# Shaping a minibinder against a VOC domain protein

A tryptophan sits on a strand beside a phenylalanine, surrounded by loops bearing further aromatic rings, polar groups and positive charges. This is our site, on a VOC domain-containing protein from Bacteroidota, and we approach it with a helical minibinder of 63 residues. Every structure here is generated by a model, and every effect on binding is predicted from those structures, not measured.

Target: MEIKSLQLFCQSVSRQKVFYQDLLGIAGSSTSESTLDLSFKENLLTFKESDNTCYYHFAFLIPTGSLESAIEYLESKSIDVLPFKGEKIVEFGTGRAIYFYDPEGNIAEFIERPSLNYPGKKEFEIGDVIKVNEIGLPCKATLSMSRRLMEDYGVVPVQKNLLSSEFRWIGDFNGVFIVTKIGRPWKPTKKPGIVNDFRIRFSTPKGVFDLSFQDNEVVENNSDK

Starting binder: MKTKEELYQDMLGILSQQLAKKYGLDDEDAVKIYNSFNYVFGGQDLTLEEVKARLEAIALRFA

The two are predicted to dock like this:
């Protein structure tokens, strides 16, 4: 799947602006005081202000080989890289990742995916962030949600079977939903996955889709009616 | 009705889950084992013994 845009909620757009734009230096704009748009090379992450408590897990794709430099970049700005089993870098066979919190308690990730045809780079620069590549989707019914994403929207999984009910990769290395059972901790943290509302626009071989997840219900957005 | 490829992928998933349990790993690690196998060895004509040996070598990297 190719993620075109991801829209999340936060309690304070100004707090997210300070972190992502002022501290990290990510290019962005604000169309209102309640909306922050963060622009990457290939897609868009939006935060919209809401009164509801929410937090998400999402990943940013970075150039292969730049992860060690990305740690130094984050730590130079007093951003802690979260350890897993005593290590900052998590190896997962198909790539490597690091994790950190933002001020809203989101579990953010920088991820390398060497299977993708992007130029590698040793020295990380914040302008090198390619795209939002991953979004967590805690669900009441993980199998049913996974089948819907595959069959109705053509989100082809790297995992071609649906044997686990608690954790599934639904998508490919270009873009993936991490479909999980509610309450499962987001590694490397102890924070449970919770149901949060969000909007995502993406493409697959079946077409371009614009979906809102509202209490785990999939609502197709019809912007041109 | 499952195809031969679908049955093969189901077998890989089951073996990956069994190996994760064997080494005290969870179902997220089972997905990592499964995905790594298909990334490295996908499309190769391997015997069951060869599949198990390669999956176990991958699983030990996560243990």
């Amino acid at each position: 799947m190719e993620i075109k845009s991801l829209q999340l909620f936060c309690q304070s757009v100004s707090r997210q602006k300070v972190f992502y734009q002022d501290l990290l230096g990510i290019a962005g704009s604000s169309t209102s005081e309640s909306t922050l748009d963060l622009s990457f090379k290939e897609n868009l992450l939006t935060f919209k202000e809401s009164d509801n408590t929410c937090y998400y897990h999402f990943a940013f794709l970075i150039p292969t080989g730049s992860l060690e430099s990305a740690i130094e970049y984050l730590e130079s700005k007093s951003i802690d890289v979260l350890p897993f089993k005593g290590e900052k870098i998590v190896e997962f066979g198909t790539g490597r990742a690091i994790y950190f919190y933002d001020p809203e308690g989101n579990i953010a990730e920088f991820i390398e995916r060497p299977s993708l045809n992007y130029p590698g780079k040793k020295e990380f620069e914040i302008g090198d962030v390619i795209k939002v590549n991953e979004i967590g989707l805690p669900c009441k019914a993980t199998l049913s949600m996974s089948r819907r994403l595959m069959e109705d929207y053509g989100v082809v999984p790297v995992q071609k079977n649906l044997l686990s009910s608690e954790f599934r990769w639904i998508g490919d290395f270009n873009g993936v939903f991490i479909v999980t059972k509610i309450g499962r901790p987001w590694k490397p943290t102890k924070k449970p996955g919770i149901v949060n509302d969000f909007r995502i626009r993406f493409s697959t071989p079946k077409g371009v889709f614009d979906l809102s997840f509202q209490d785990n219900e999939v609502v197709e957005n019809n912007s041109d009616k | 009705m499952k195809t031969k490829e679908e049955l093969y992928q189901d077998m890989l998933g089951i073996l990956s889950q069994q190996l994760a349990k064997k080494y005290g790993l969870d179902d997220e690690d089972a997905v990592k084992i499964y995905n790594s196998f298909n990334y490295v060895f996908g499309g190769q004509d391997l015997t069951l013994e060869e599949v198990k040996a390669r999956l176990e070598a991958i699983a030990l990297r996560f243990a």

Each design makes one swap in the running best, which is initially the starting binder.

## The first helix and the central contact helix

Q: How should we categorise G13V: affinity-enhancing, affinity-reducing or affinity-neutral?

A: Affinity-reducing, by prediction. The binder's Gly13, in helix 1, only grazes the target's Asn161 and Leu163. With valine there, the model cannot place the binder reliably. A branched side chain may be too bulky so close to this loop.

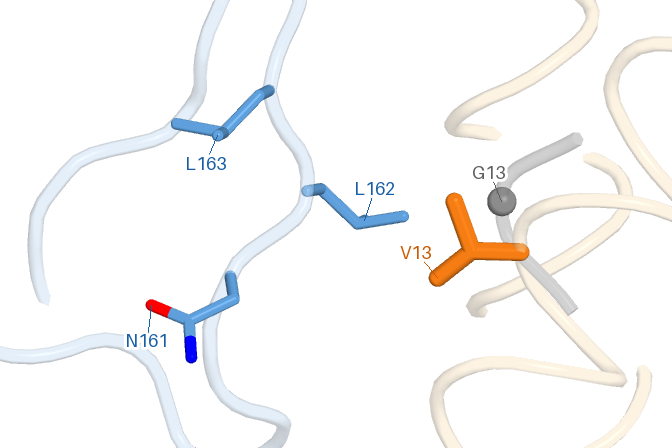
G13V near target Asn161, Leu162 and Leu163, with the old side chain gray, the new orange and target residues blue. The close-ups each come from a single predicted structure, whose polar contacts are dashed; the text counts only contacts that most of the models share.

Q: What is the verdict on Y34F: tighter, looser or the same binding?

A: About the same, as modelled. The binder's Tyr34, in helix 2, rests against target Gln159 and Asn161. Phenylalanine keeps Gln159 and exchanges Asn161 for Leu162, while binder Ile14 picks up target Leu163. The hydroxyl seems dispensable here, but with no gain, tyrosine stays.

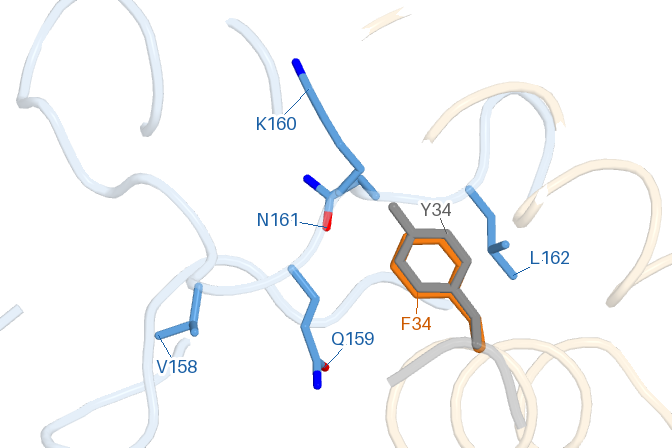
Y34F beside the target stretch from Val158 to Leu162.

Q: Does E5Q retain, exceed or fall short of the binding of the running best?

A: It is predicted to retain it. Neither glutamate nor glutamine at this helix 1 position holds a steady target contact, which probably makes the charge unimportant. Binder Glu28 loses its salt bridge to target Lys187 at no evident cost. We keep Glu5.

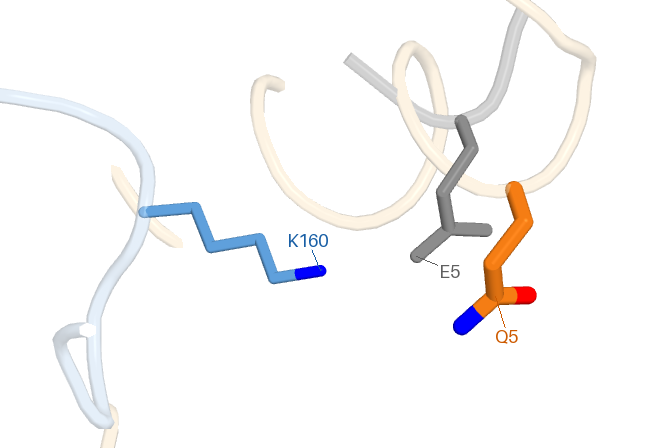
E5Q with target Lys160.

Q: Is E28F positive, negative or null for affinity?

A: Strongly negative, most likely. The binder's Glu28, in helix 2, lies against target Phe167 and forms salt bridges with Arg184 and Lys187. Phenylalanine might seem a good partner for Phe167, but it adds bulk and cannot pair with either charge. No dependable complex emerges.

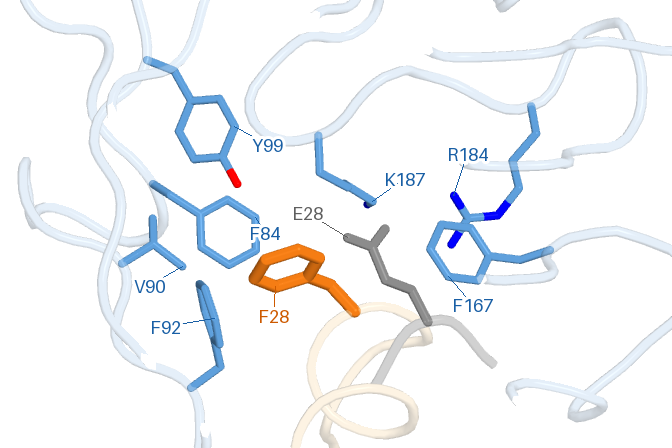
E28F among target residues including Phe92, Phe167, Arg184 and Lys187.

Q: Will K32H let the binder engage the target more strongly?

A: Yes, more strongly in the prediction. Lysine and histidine at this helix 2 position both lean on target Phe92, and binder Ile14 gains a contact with target Leu163. A compact, largely neutral ring may suit the aromatic neighbour better than a flexible charged chain. His32 enters the running best.

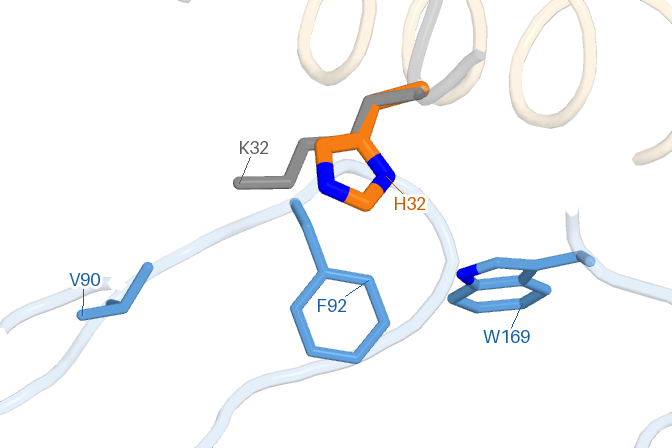
K32H near target Val90, Phe92 and Trp169.

## The rim and the aromatic patch

Q: After D27S, does the binder bind more or less avidly?

A: Apparently neither; computed binding looks unchanged. The binder's Asp27, early in helix 2, hydrogen-bonds to target Ser164 but sits near the like charge of Glu166. Serine gives up both and only brushes the surface. Binder Gln17 gains a hydrogen bond to the target's Leu163 backbone and binder Asp29 a salt bridge to Lys187, while Ile14 loses Leu163. These changes may cancel, and Asp27 stays.

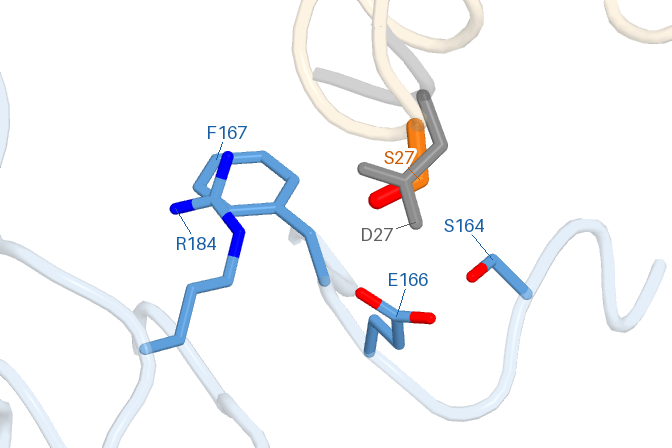
D27S near target Ser164, Glu166, Phe167 and Arg184.

Q: Is F62W affinity-enhancing, affinity-reducing or affinity-neutral?

A: Affinity-reducing, the model suggests. The binder's Phe62, in helix 3, meets target Phe92. Tryptophan keeps that contact and uses its ring NH for a hydrogen bond to the target's Glu91 backbone, while binder Asp29 pairs with target Lys187. These apparent gains do not explain the decline. Phe62 stays.

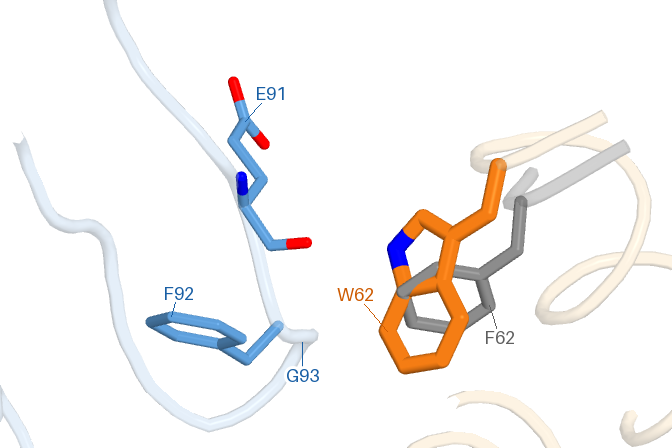
F62W beside target Glu91, Phe92 and Gly93.

Q: Does H32F give tighter, looser or the same binding?

A: Looser, as computed. Where the binder's histidine touches target Phe92, phenylalanine reaches Trp169 as well, but binder Gln17 loses target Leu163. Since histidine outperforms both lysine and phenylalanine, its modest size or polar ring may matter more than aromatic character alone. We keep it.

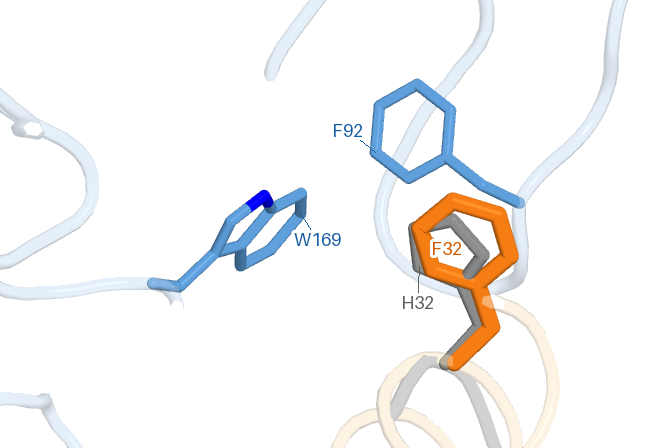
H32F with target Phe92 and Trp169.

Q: Does E28R retain, exceed or fall short of the running best's binding?

A: It is predicted to fall far short. In the running best, binder Glu28 contacts target Phe167 without steady salt bridges, yet arginine leaves the binder with no trustworthy placement. It would bring positive charge toward target Arg184 and Lys187. Both replacements tried are larger and lack the acid, so size and charge may each contribute.

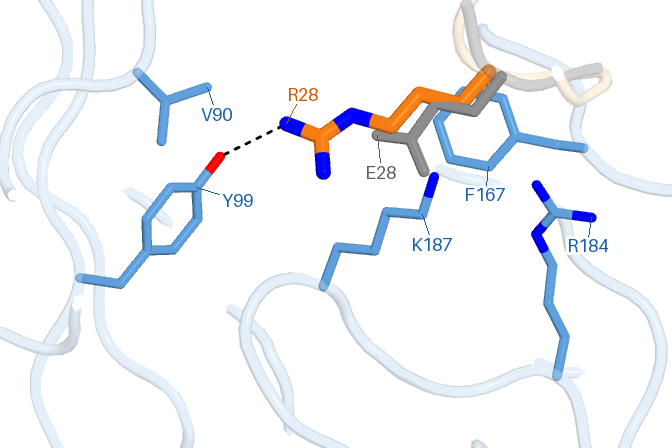
E28R among target residues including Phe167, Arg184 and Lys187.

## Along the loop from Gln159 to Leu163

Q: How do we rate G13A for affinity: positive, negative or null?

A: Null, most likely. Binder Gly13 skims target Asn161 and Leu163, whereas alanine settles against Asn161 and Leu162. Together with the valine result, this suggests room for a methyl group but little more. The added contact brings no gain, so glycine remains.

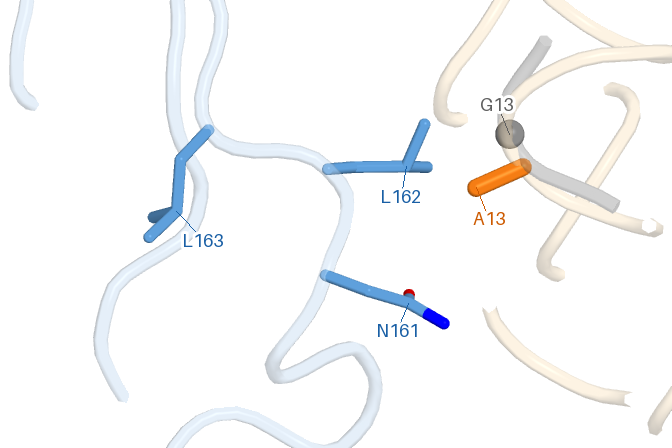
G13A beside target Asn161, Leu162 and Leu163.

Q: Will I14P make the binder engage the target more strongly?

A: Yes, according to the model. The binder's Ile14 touches target Leu163, whereas proline sits against Asn161. Binder Asp10 gains a backbone hydrogen bond to Asn161. Binder Gln17 shifts its packing from Leu163 to Leu162 and hydrogen-bonds to the Leu163 backbone, and binder Asp27 is no longer close to target Glu166.

Proline usually disrupts helices because it lacks a backbone NH, but here it may reshape helix 1 to fit the loop. Pro14 joins His32 in the running best.

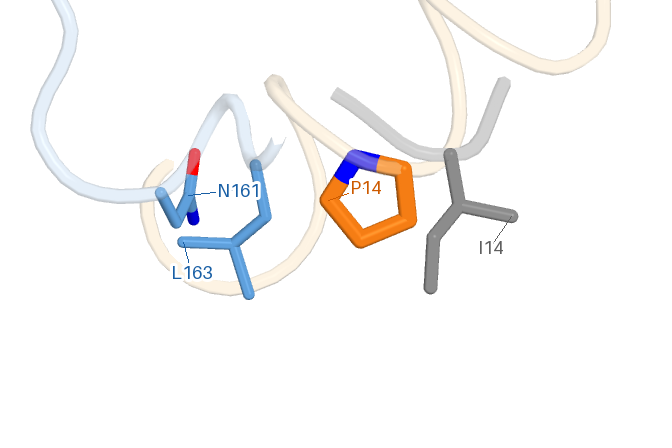
I14P near target Asn161 and Leu163.

Q: With V31L, does the binder hold on more or less avidly?

A: Far less avidly, it seems from the prediction. The binder's Val31, in helix 2, nestles among target Leu162, Phe167 and Trp169. Leucine keeps both rings but trades Leu162 for Gln159. Binder Gln17 and Tyr34 also lose Leu162, and binder Asn35 loses its hydrogen bond to Gln159. New contacts from Gln17 to target Leu163 and His32 to target Trp169 do not compensate. The longer side chain probably overfills a snug space.

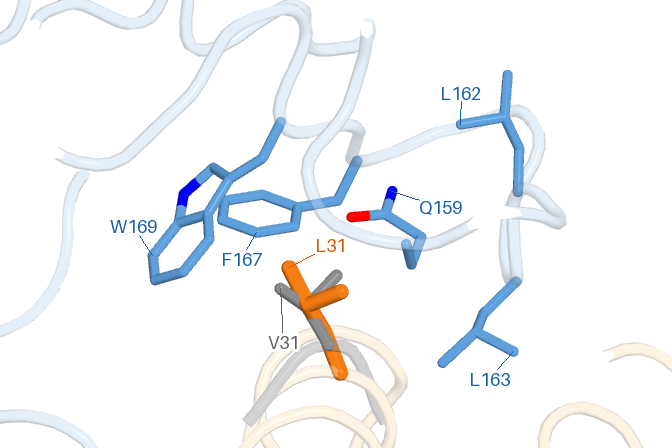
V31L among target Gln159, Leu162, Leu163, Phe167 and Trp169.

Q: Where does P14E belong: affinity-enhancing, affinity-reducing or affinity-neutral?

A: Affinity-reducing, as predicted. Binder Pro14 rests on target Asn161, but glutamate finds no lasting partner. In helix 2, Tyr34 loses target Leu162 and Asn35 its hydrogen bond to target Gln159. Proline may therefore help seat more of the binder than its own helix, and it stays.

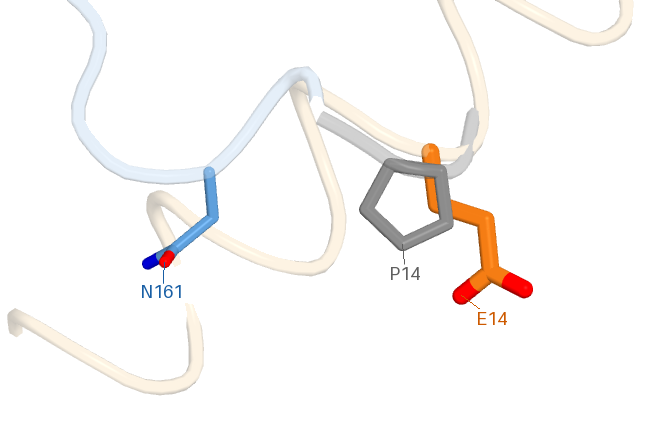
P14E with target Asn161.

Q: What is the verdict on N35K: tighter, looser or the same?

A: Much looser, by prediction. The binder's Asn35, in helix 2, hydrogen-bonds to target Gln159. With lysine, the model finds no convincing arrangement of the complex. A long, charged side chain may be hard to accommodate near the target's Trp169 and Phe173.

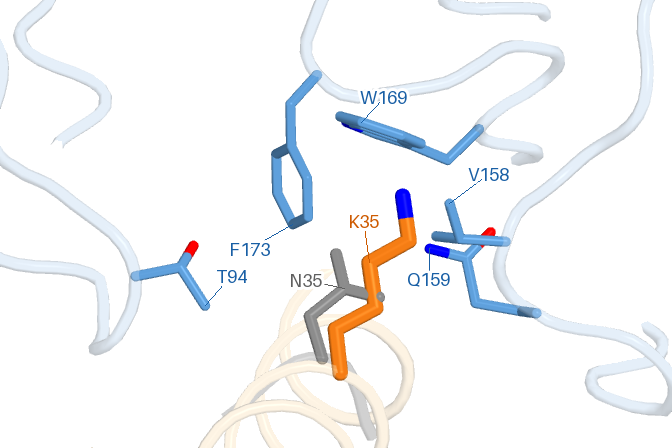
N35K, laid onto the earlier design's pose, near target Gln159, Trp169 and Phe173.

## Helix 3 and the loop-facing side

Q: Does L60K retain, exceed or fall short of the running best's binding?

A: It exceeds it, as computed. Neither leucine nor lysine at this helix 3 position makes steady contact with the target, although binder Glu28 regains its salt bridge to target Lys187. Any benefit is presumably indirect, and the contacts do not reveal its route. Lys60 is carried forward with Pro14 and His32.

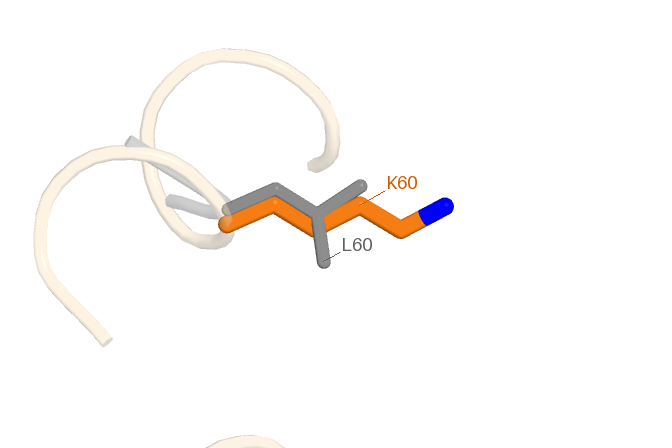
L60K, with no target residue close enough to draw.

Q: Is N35Q positive, negative or null for affinity?

A: Null, most likely. Binder Asn35 now touches target Phe173 as well as hydrogen-bonding to Gln159. Glutamine keeps only Phe173, and binder Tyr34 loses a hydrogen bond to the target's Lys160 backbone. Neither bond seems essential, so the trouble with lysine may be its charge or reach. Asn35 stays.

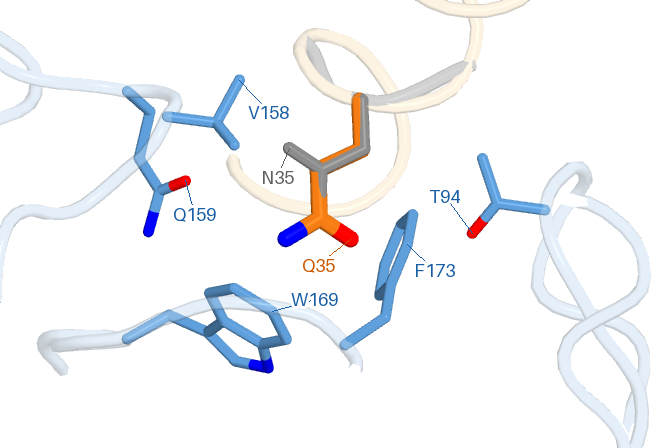
N35Q near target Gln159, Trp169 and Phe173.

Q: With Lys60 now present, will P14E let the binder engage more strongly?

A: No, far less strongly in the model. Proline's contact with target Asn161 gives way to a glancing one between glutamate and Leu163. Binder Asp10 and Gln17 lose their hydrogen bonds to the loop, and Gln17 slips from Leu162 to Leu163. Binder Gln9 gains target Lys160, but the interactions that arrived with proline are largely undone. Pro14 stays.

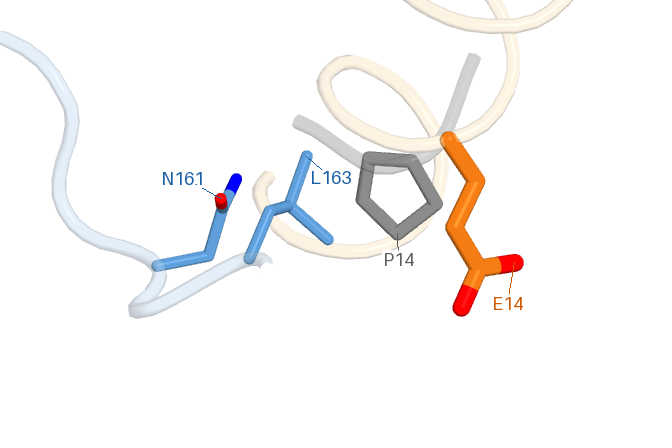
P14E near target Asn161 and Leu163.

Q: After Y34V, does the binder bind more or less avidly?

A: Much less avidly, the prediction suggests. Binder Tyr34 spans target Gln159 and Leu162 and hydrogen-bonds to the Lys160 backbone. Valine reaches only Gln159, and binder Asn35 loses both Gln159 and Phe173. New contacts from binder Asp10 to target Asn161 and binder Phe62 to target Gly93 do not make up for this. Since phenylalanine is tolerated in the starting binder, the ring probably matters more than the hydroxyl.

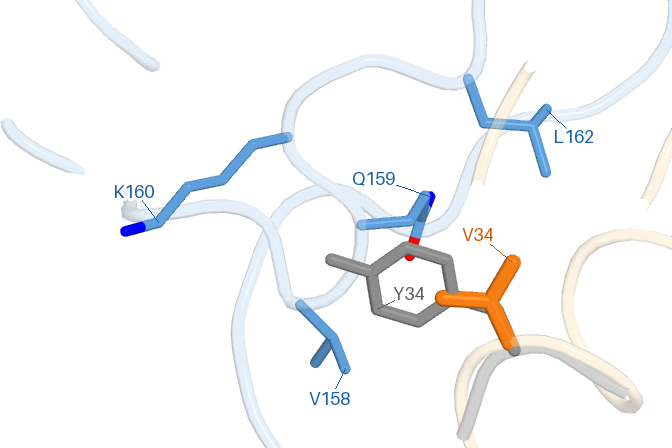
Y34V beside target Val158, Gln159, Lys160 and Leu162.

## The whole interface

The best design overall carries I14P/K32H/L60K. It is predicted to bind far better than the starting binder, with a confidently modelled interface.

Final binder: MKTKEELYQDMLGPLSQQLAKKYGLDDEDAVHIYNSFNYVFGGQDLTLEEVKARLEAIAKRFA

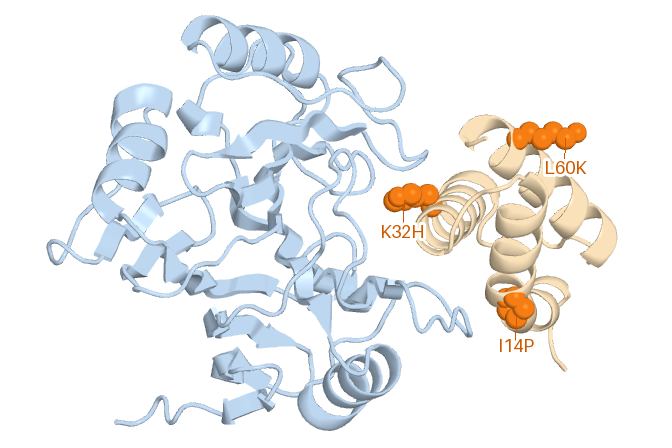
The final complex, with the target pale blue, the binder pale orange and side chains changed from the start as orange spheres.

What does this target want? The predictions favor a binder whose second helix carries the interface: compact Val31 against target Leu162, Phe167 and Trp169, histidine at 32 beside target Phe92, an aromatic ring at 34 and a neutral amide at 35. Binder position 28 favors glutamate, facing target Arg184 and Lys187.

In helix 1, they favor glycine or alanine at 13 and proline at 14, with Asp10 and Gln17 hydrogen-bonding to the target loop. In helix 3, phenylalanine at 62 and lysine at 60 fare best among those tried.

They disfavor extra bulk at binder positions 13, 31 and 62, phenylalanine or arginine at 28, phenylalanine at 32, lysine at 35, and losing either the proline at 14 or the ring at 34. Added contacts alone do not ensure better predicted binding.